# Fitting a minibinder to an AMIN domain-containing protein

The surface our binder covers is a patch of beta strands, bordered by loops and a short helical turn, on an AMIN domain-containing protein from Desulfobacterales. The binder, 77 residues long, lays its second and third helices across it. Every structure and outcome here comes from computer prediction, with nothing measured in a lab.

Target sequence: MFTFSSIINEEAVMERSVWKNSKWVWLGMGIFLMMLTLWPAASQAFEIEIDVSPKVLNLSSNGQVVTVHTNIEYALVDVSSLYLDGVPISSWKSDDCGYFVAKFMMDDIKSLPLNIGEANIVKLVGLTTNGLAFWGEEAIQVILNPPKGK

Starting binder: DREIRERQLRELEEALEEKKAEVRRRMKDPKKARRAIALITLLADHYRAKIESGEKISIEGFRKVLDRMERMARRPL

Structure prediction before any mutation:
Amino acid sequence: MFTFSSIINEEAVMERSVWKNSKWVWLGMGIFLMMLTLWPAASQAFEIEIDVSPKVLNLSSNGQVVTVHTNIEYALVDVSSLYLDGVPISSWKSDDCGYFVAKFMMDDIKSLPLNIGEANIVKLVGLTTNGLAFWGEEAIQVILNPPKGK
Amino acid sequence: DREIRERQLRELEEALEEKKAEVRRRMKDPKKARRAIALITLLADHYRAKIESGEKISIEGFRKVLDRMERMARRPL
Repeated sequence: MFTFSSIINEEAVMERSVWKNSKWVWLGMGIFLMMLTLWPAASQAFEIEIDVSPKVLNLSSNGQVVTVHTNIEYALVDVSSLYLDGVPISSWKSDDCGYFVAKFMMDDIKSLPLNIGEANIVKLVGLTTNGLAFWGEEAIQVILNPPKGK
Repeated sequence: DREIRERQLRELEEALEEKKAEVRRRMKDPKKARRAIALITLLADHYRAKIESGEKISIEGFRKVLDRMERMARRPL
């Protein structure tokens, strides 16, 4: 009878000691609370599909624009809110299906800190006309043609 | 490499919080300020993921992007 009581008390004390003395518990609570304060913006953002052209970006090539096709309806997009990896939108149109198409200056995209010889994830961010945030990502291959002009 | 990533993560968070504070202080329209903060937060999430994956990024480049986004958000439509 006393043996069971002693075992239970030791386990309770040990579990409370782990709870009370763990800096990991305090750090986990801090991280969780921080995530809760940021959650409204992230939980309200929705993902869209994007299709980036070109799929292979040669930093030495001549090109005028990077084009991002989306599956978001043209009328829903607040155009002034659109960025691709922080590059502001340059021009836009509706496609034949009524979806938003964004265009970004190639020179601005080439000035991003892209990793040569690798896939680079680019992220489109924006708002709808009623202020709801959205995003889409796609990987593009970035190359620098080694024989050019060395 | 671990020390560089940890330093860049700290610098990223500092740059983000500084810009958010500037946006709140400088933009008179609270609705525009909230919109700008939402967009820069989404962009910061992207850069954070790049640093954590080991991609090379420039914190100075990130700061310039944030400055441009605030400037564009202040423009009248």

In the starting model, the binder's second helix crosses the target's strand residues from I121 to L127, while its third helix rests on the target's Y83, G86 and P88. Each variant is compared with the parent sequence, meaning the best design so far. Mutations are always in the binder, and the residues they touch are the target's.

## The connecting loop and the strand face

We begin with E to A at position 3 and E to Q at position 55. The binder's E3 has no lasting target contact, and E55, in the loop between the second and third helices, grazes N115, A119, N120 and I121. Together, the mutations strongly favor predicted binding, and this becomes the parent sequence.

A3 stays clear of the target and Q55 only brushes N115 and I121. Elsewhere, the binder's K50 gains a salt bridge to D85 and K56 settles against P113. Shedding two negative charges may suit an acidic target, though neither mutation can be credited alone.

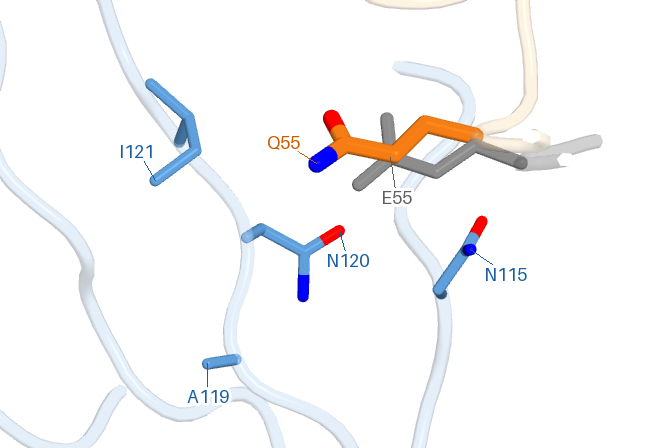
E to Q at position 55 near the target's N115, A119, N120 and I121, with the old side chain gray, the new one orange and target residues blue. Each close-up shows one of several predicted models, with close polar atoms joined by dashes; some don't hold up in repeat predictions, and the text doesn't count them.

Next come L to I at position 39 and R to Q at position 68. The binder's L39 nestles against S81, V125, G126 and L127, and R68 lies on Y83 and P88. The predicted effect on binding is very unfavorable, with no reliable placement of the binder. Isoleucine branches closer to the backbone and may fit poorly, while glutamine offers less reach than arginine.

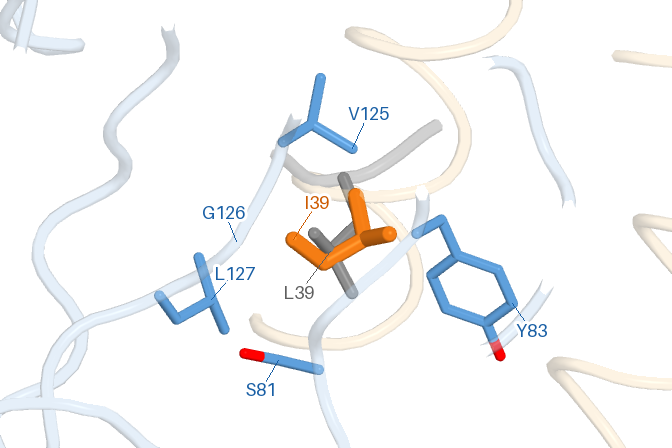
L to I at position 39, with the target's S81, Y83, V125, G126 and L127.

Another variant combines R to T at position 35 with L to Q at position 42. The binder's R35 forms a salt bridge with D78 and touches L127 and G131, while L42 covers V125, A133 and W135. The computed verdict is severely detrimental, and the model cannot settle on a complex. A polar amide on that greasy patch is a plausible cause.

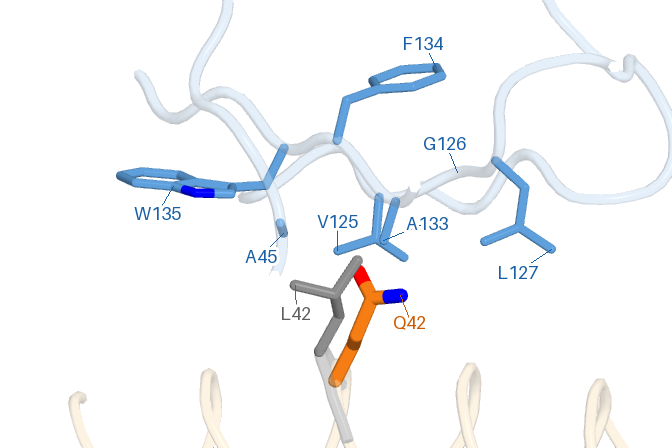
L to Q at position 42, with target residues including V125, A133 and W135.

Now take R to Q at position 34 and L to S at position 39. The binder's R34 has no regular partner, whereas L39 sits over S81 and V125 through L127. This binder is predicted to fall far short of the parent, and its docking is uncertain. Small, polar serine probably leaves the leucine's hydrophobic site unfilled.

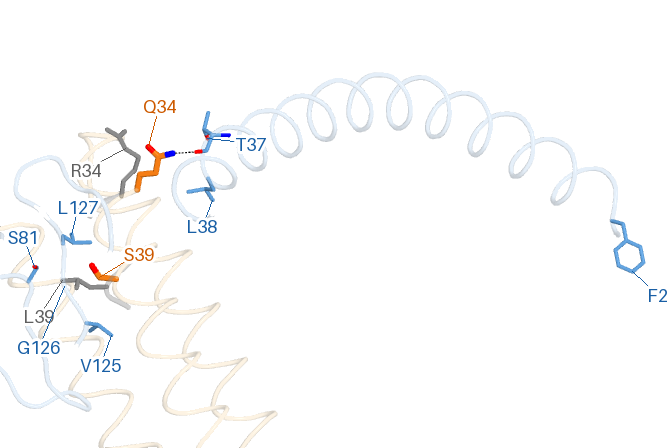
L to S at position 39 and R to Q at position 34, with target residues including S81, V125, G126 and L127.

## The charged rim

R to N at position 35 and K to I at position 50 replace the binder's salt-bridge partners for D78 and D85, respectively. The model expects binding to fall sharply. N35 still touches L127, but I50 loses hold of the target, and the binder's K56 leaves P113 and N115. The loosened loop may matter as much as either lost salt bridge.

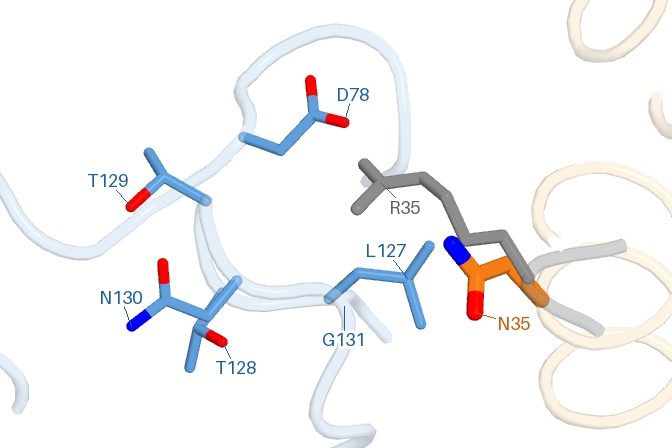
R to N at position 35, with target residues including D78, L127 and G131.

The next pair is Q to N at position 8 and K to D at position 56. The binder's Q8 is off the interface, while K56 leans on P113 and makes a backbone hydrogen bond to N115. Taken together, they appear strongly to disfavor binding in the model.

The binder shifts, N8 remains out of contact, D56 only skims N115, and the bridge from the binder's K50 to D85 disappears. Negative charge may be unwelcome in this loop.

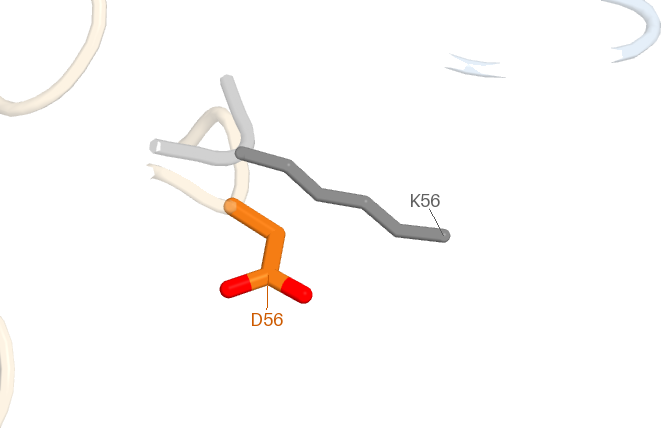
K to D at position 56, with the old binder laid onto the new pose and no target residue close enough to draw.

## The middle of the footprint

L to A at position 42 and V to A at position 65 trim two side chains, the first touching V125, A133 and W135, the second Y83 and G86. Applied to the parent, they heavily disfavor predicted binding, and no dependable complex emerges. Alanine at 42 would leave much of the strand patch uncovered, which could be enough to explain this.

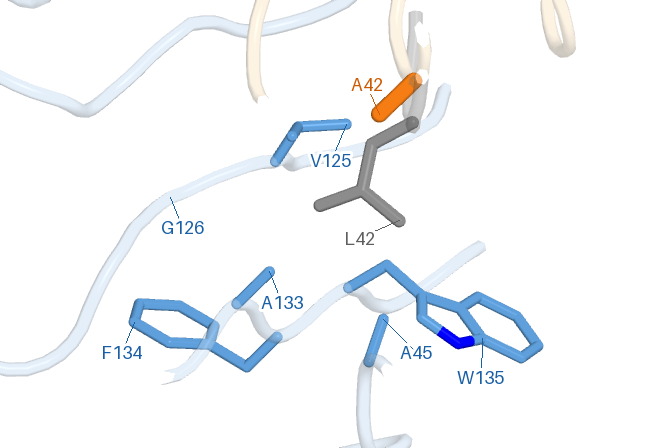
L to A at position 42, with target residues including V125, A133 and W135.

Then come L to A at position 39 and L to Q at position 43. The binder's L39 fills the site by S81, V125 and L127, while L43 only grazes D85 and G86. The modelled effect is very unfavorable, leaving the binder's position unresolved. Stripping hydrophobic surface from neighboring helical turns likely weakens the face that meets the target.

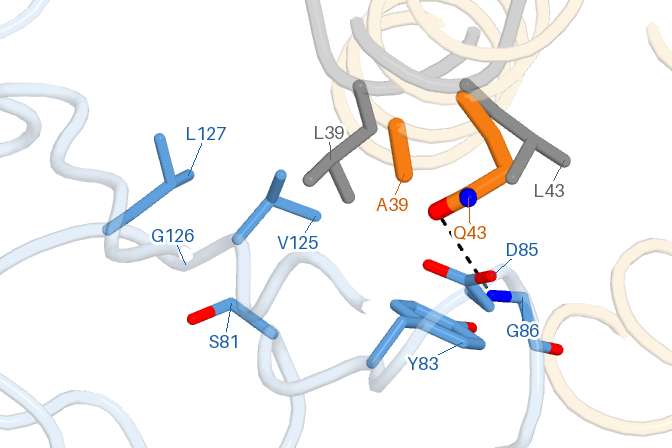
L to A at position 39 and L to Q at position 43, with target residues including S81, D85, G86, V125 and L127.

L to F at position 39 enlarges the side chain over V125 through L127, and I to T at position 57 changes a loop residue that lightly touches P113. The predicted verdict is highly detrimental, again without a trustworthy arrangement. A rigid ring may not fit where leucine does, suggesting that shape matters as well as hydrophobicity.

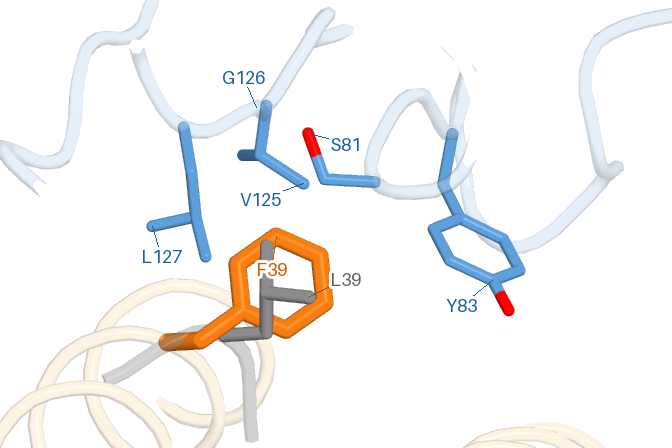
L to F at position 39, with the target's S81, Y83, V125, G126 and L127.

Q to N at position 8 returns, now with R to A at position 35. The binder's Q8 has no target partner, and R35 pairs with D78 while resting on L127 and G131. This binder is predicted to outbind the parent, and both mutations are carried forward.

A35 keeps the L127 and G131 contacts, N8 makes none, and the binder's L42 gains a backbone hydrogen bond to K123. The D78 salt bridge is therefore dispensable here. A compact, helix-friendly alanine may let the helix seat better, although its share of the gain is not isolated.

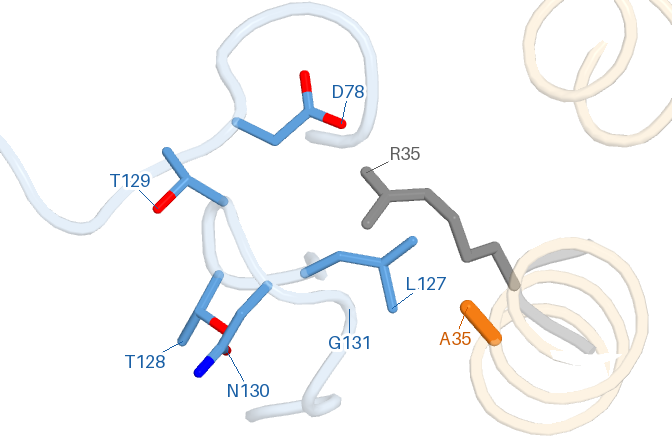
R to A at position 35, with target residues including D78, L127 and G131.

Three mutations follow: A to V at position 35, L to R at position 42 and H to F at position 46. The binder's A35 touches L127 and G131, and L42 covers A45, V125, A133 and W135. Its H46 lies along I121 through K123 and hydrogen-bonds to D85.

The model expects binding to drop steeply and finds no convincing fit. Arginine brings charge to a nonpolar patch and phenylalanine cannot make histidine's hydrogen bond, so there are several possible causes.

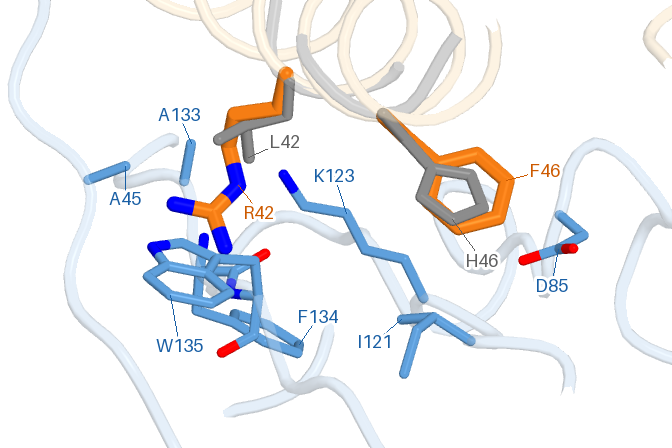
L to R at position 42 and H to F at position 46, laid onto the earlier design's pose, with target residues including D85, I121, K123 and W135.

## Around the target's Y83 and D85

H to F at position 46 is also tried with K to L at position 56 and R to N at position 68. The original residues hydrogen-bond to D85, N115 (through backbone) and Y83, respectively. As a set, the mutations appear very damaging to predicted binding, and the complex is poorly defined. Losing the bond to D85 is a suspect shared with the previous variant.

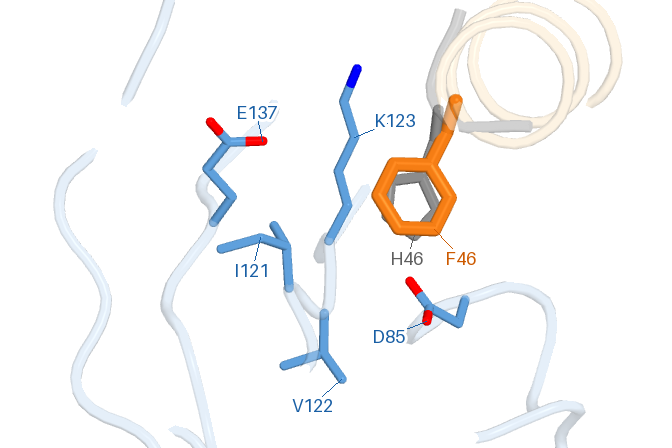
H to F at position 46, with the target's D85, I121, V122, K123 and E137.

Next are M to D at position 72, where methionine skims S80 and Y83, and L to Q at position 77, which has no steady partner. Applied to the parent, they are roughly neutral for predicted binding and are not kept.

D72 hydrogen-bonds to Y83, and Q77 stays free. The binder's R68 and V65 lose their own hydrogen bond and packing with Y83, so the exchange may simply balance out.

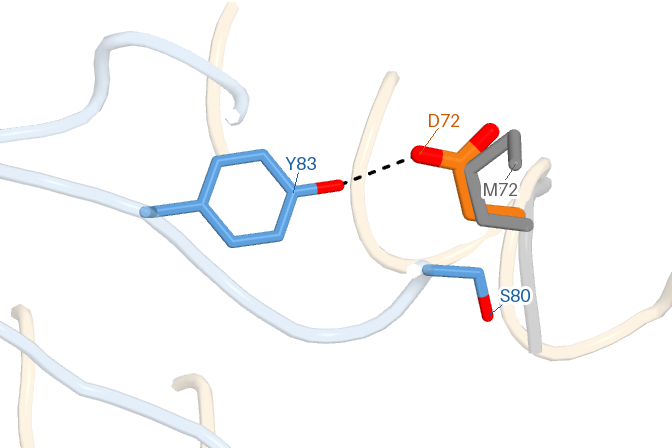
M to D at position 72, with the target's S80 and Y83.

Another variant joins L to A at position 39, K to T at position 56 and V to A at position 65. These positions touch the site around V125, the P113 loop, and Y83 with G86, respectively. The computed effect is strongly unfavorable, with no credible docking. Removing the binder's L39 is the likeliest cause, given the other variants at that position.

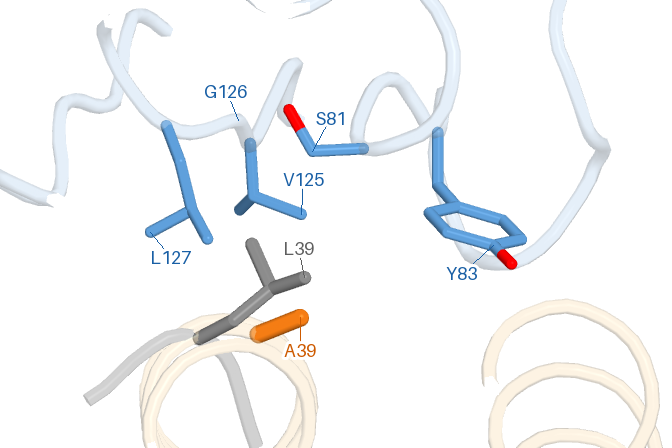
L to A at position 39, with the target's S81, Y83, V125, G126 and L127.

D to N at position 45 and Y to R at position 47 alter binder residues that only brush K123 and D85, respectively. The model's verdict is severely detrimental, and it cannot place the binder with confidence. Such light contacts do not explain so large a loss.

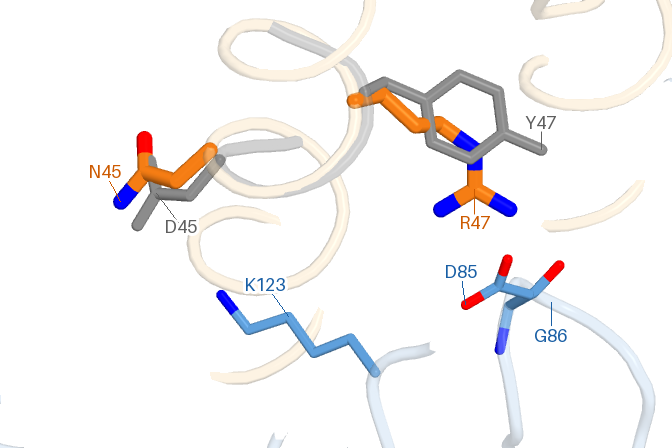
D to N at position 45 and Y to R at position 47, laid onto the earlier design's pose, with the target's D85, G86 and K123.

## The W135 patch and the flanking loops

L to W at position 42 comes with Q to H at position 55. The binder's L42 covers A45, V125, A133 and W135, and Q55 rests on N115. This binder is predicted to underperform the parent by a wide margin, with no clear binding mode. Tryptophan may be too bulky to let the helix lie close to the strands.

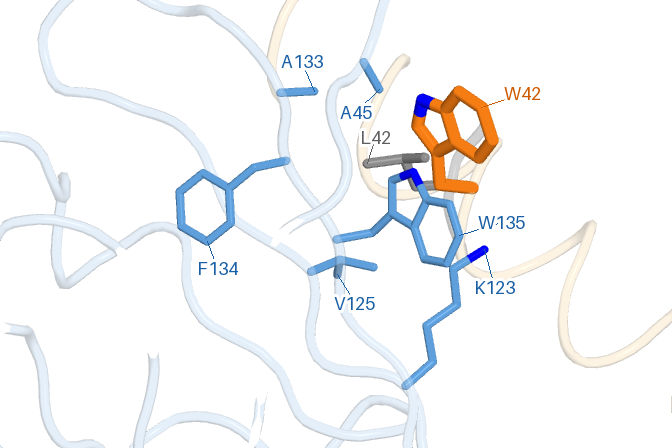
L to W at position 42, with target residues including A45, K123, V125 and W135.

Now consider K to N at position 56, V to A at position 65 and M to D at position 72. The binder's K56 contacts P113 and N115, V65 touches Y83 and G86, and M72 grazes S80 and Y83. The model expects binding to rise, and all three join the parent sequence.

N56 keeps the loop contacts and adds packing on N115, A65 retains G86, and D72 hydrogen-bonds to Y83. The binder's L39 now reaches Y83 and L43 meets D85 and G86, although K50 loses its salt bridge. Smaller side chains may allow closer seating, but the gain belongs to the trio.

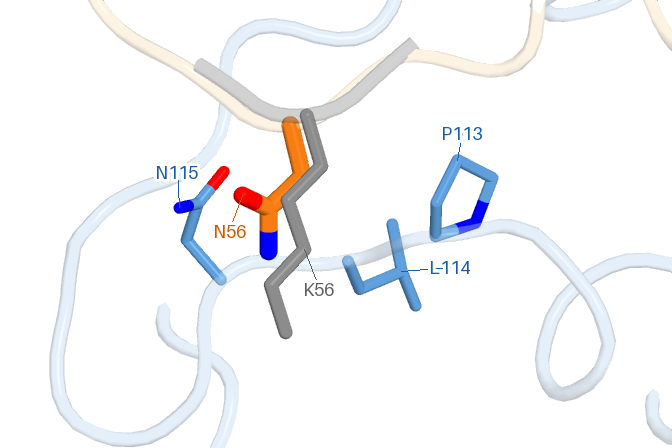
K to N at position 56, with the target's P113, L114 and N115.

L to F at position 42 is combined with R to W at position 68 and D to P at position 72. The binder's L42 touches A45, V125 and W135, R68 lies on Y83 and P88, and D72 hydrogen-bonds to Y83. Together they appear to disfavor predicted binding greatly, and no reliable complex forms. Two aromatic rings may crowd the interface, and proline probably disrupts the third helix.

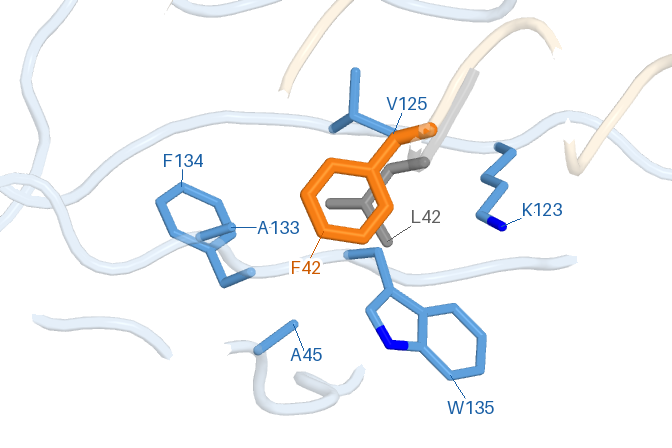
L to F at position 42, with target residues including A45, K123, V125 and W135.

## What this target wants from a binder

The best design is the parent sequence carrying A3, N8, A35, Q55, N56, A65 and D72. It is predicted to bind far better than the start, with a confidently modelled interface.

Final binder: DRAIRERNLRELEEALEEKKAEVRRRMKDPKKARAAIALITLLADHYRAKIESGQNISIEGFRKALDRMERDARRPL

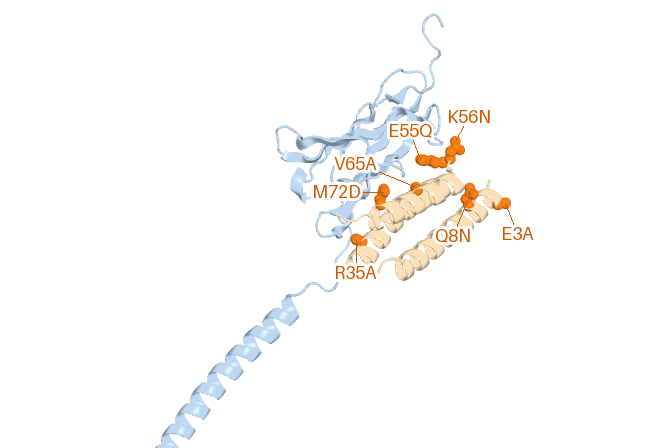
The whole final complex, with the target pale blue, the binder pale orange and side chains that differ from the start as orange spheres.

The predictions favor a core of binder leucines: L39 over the target's S81, Y83 and V125 through L127, and L42 over A45, V125 and W135. Beside them, the binder's L43 covers G86, and H46 both packs along the strand and hydrogen-bonds to D85. Every variant replacing one of these fares much worse, though always with other mutations present.

Around that core, the predictions favor modest side chains: alanine at binder positions 35 and 65, and neutral amides at 55 and 56 beside the target's N115. The target's Y83 is served by the binder's R68, M69 and a hydrogen-bonding D72. The salt bridges to the target's D78 and D85 appear optional, although the binder's K50 remains, bonded to the backbone of I121.

What the predictions discourage is shrinking, enlarging, rebranching or polarizing the two central leucines, giving up the histidine's hydrogen bond, or placing a negative charge at binder position 56.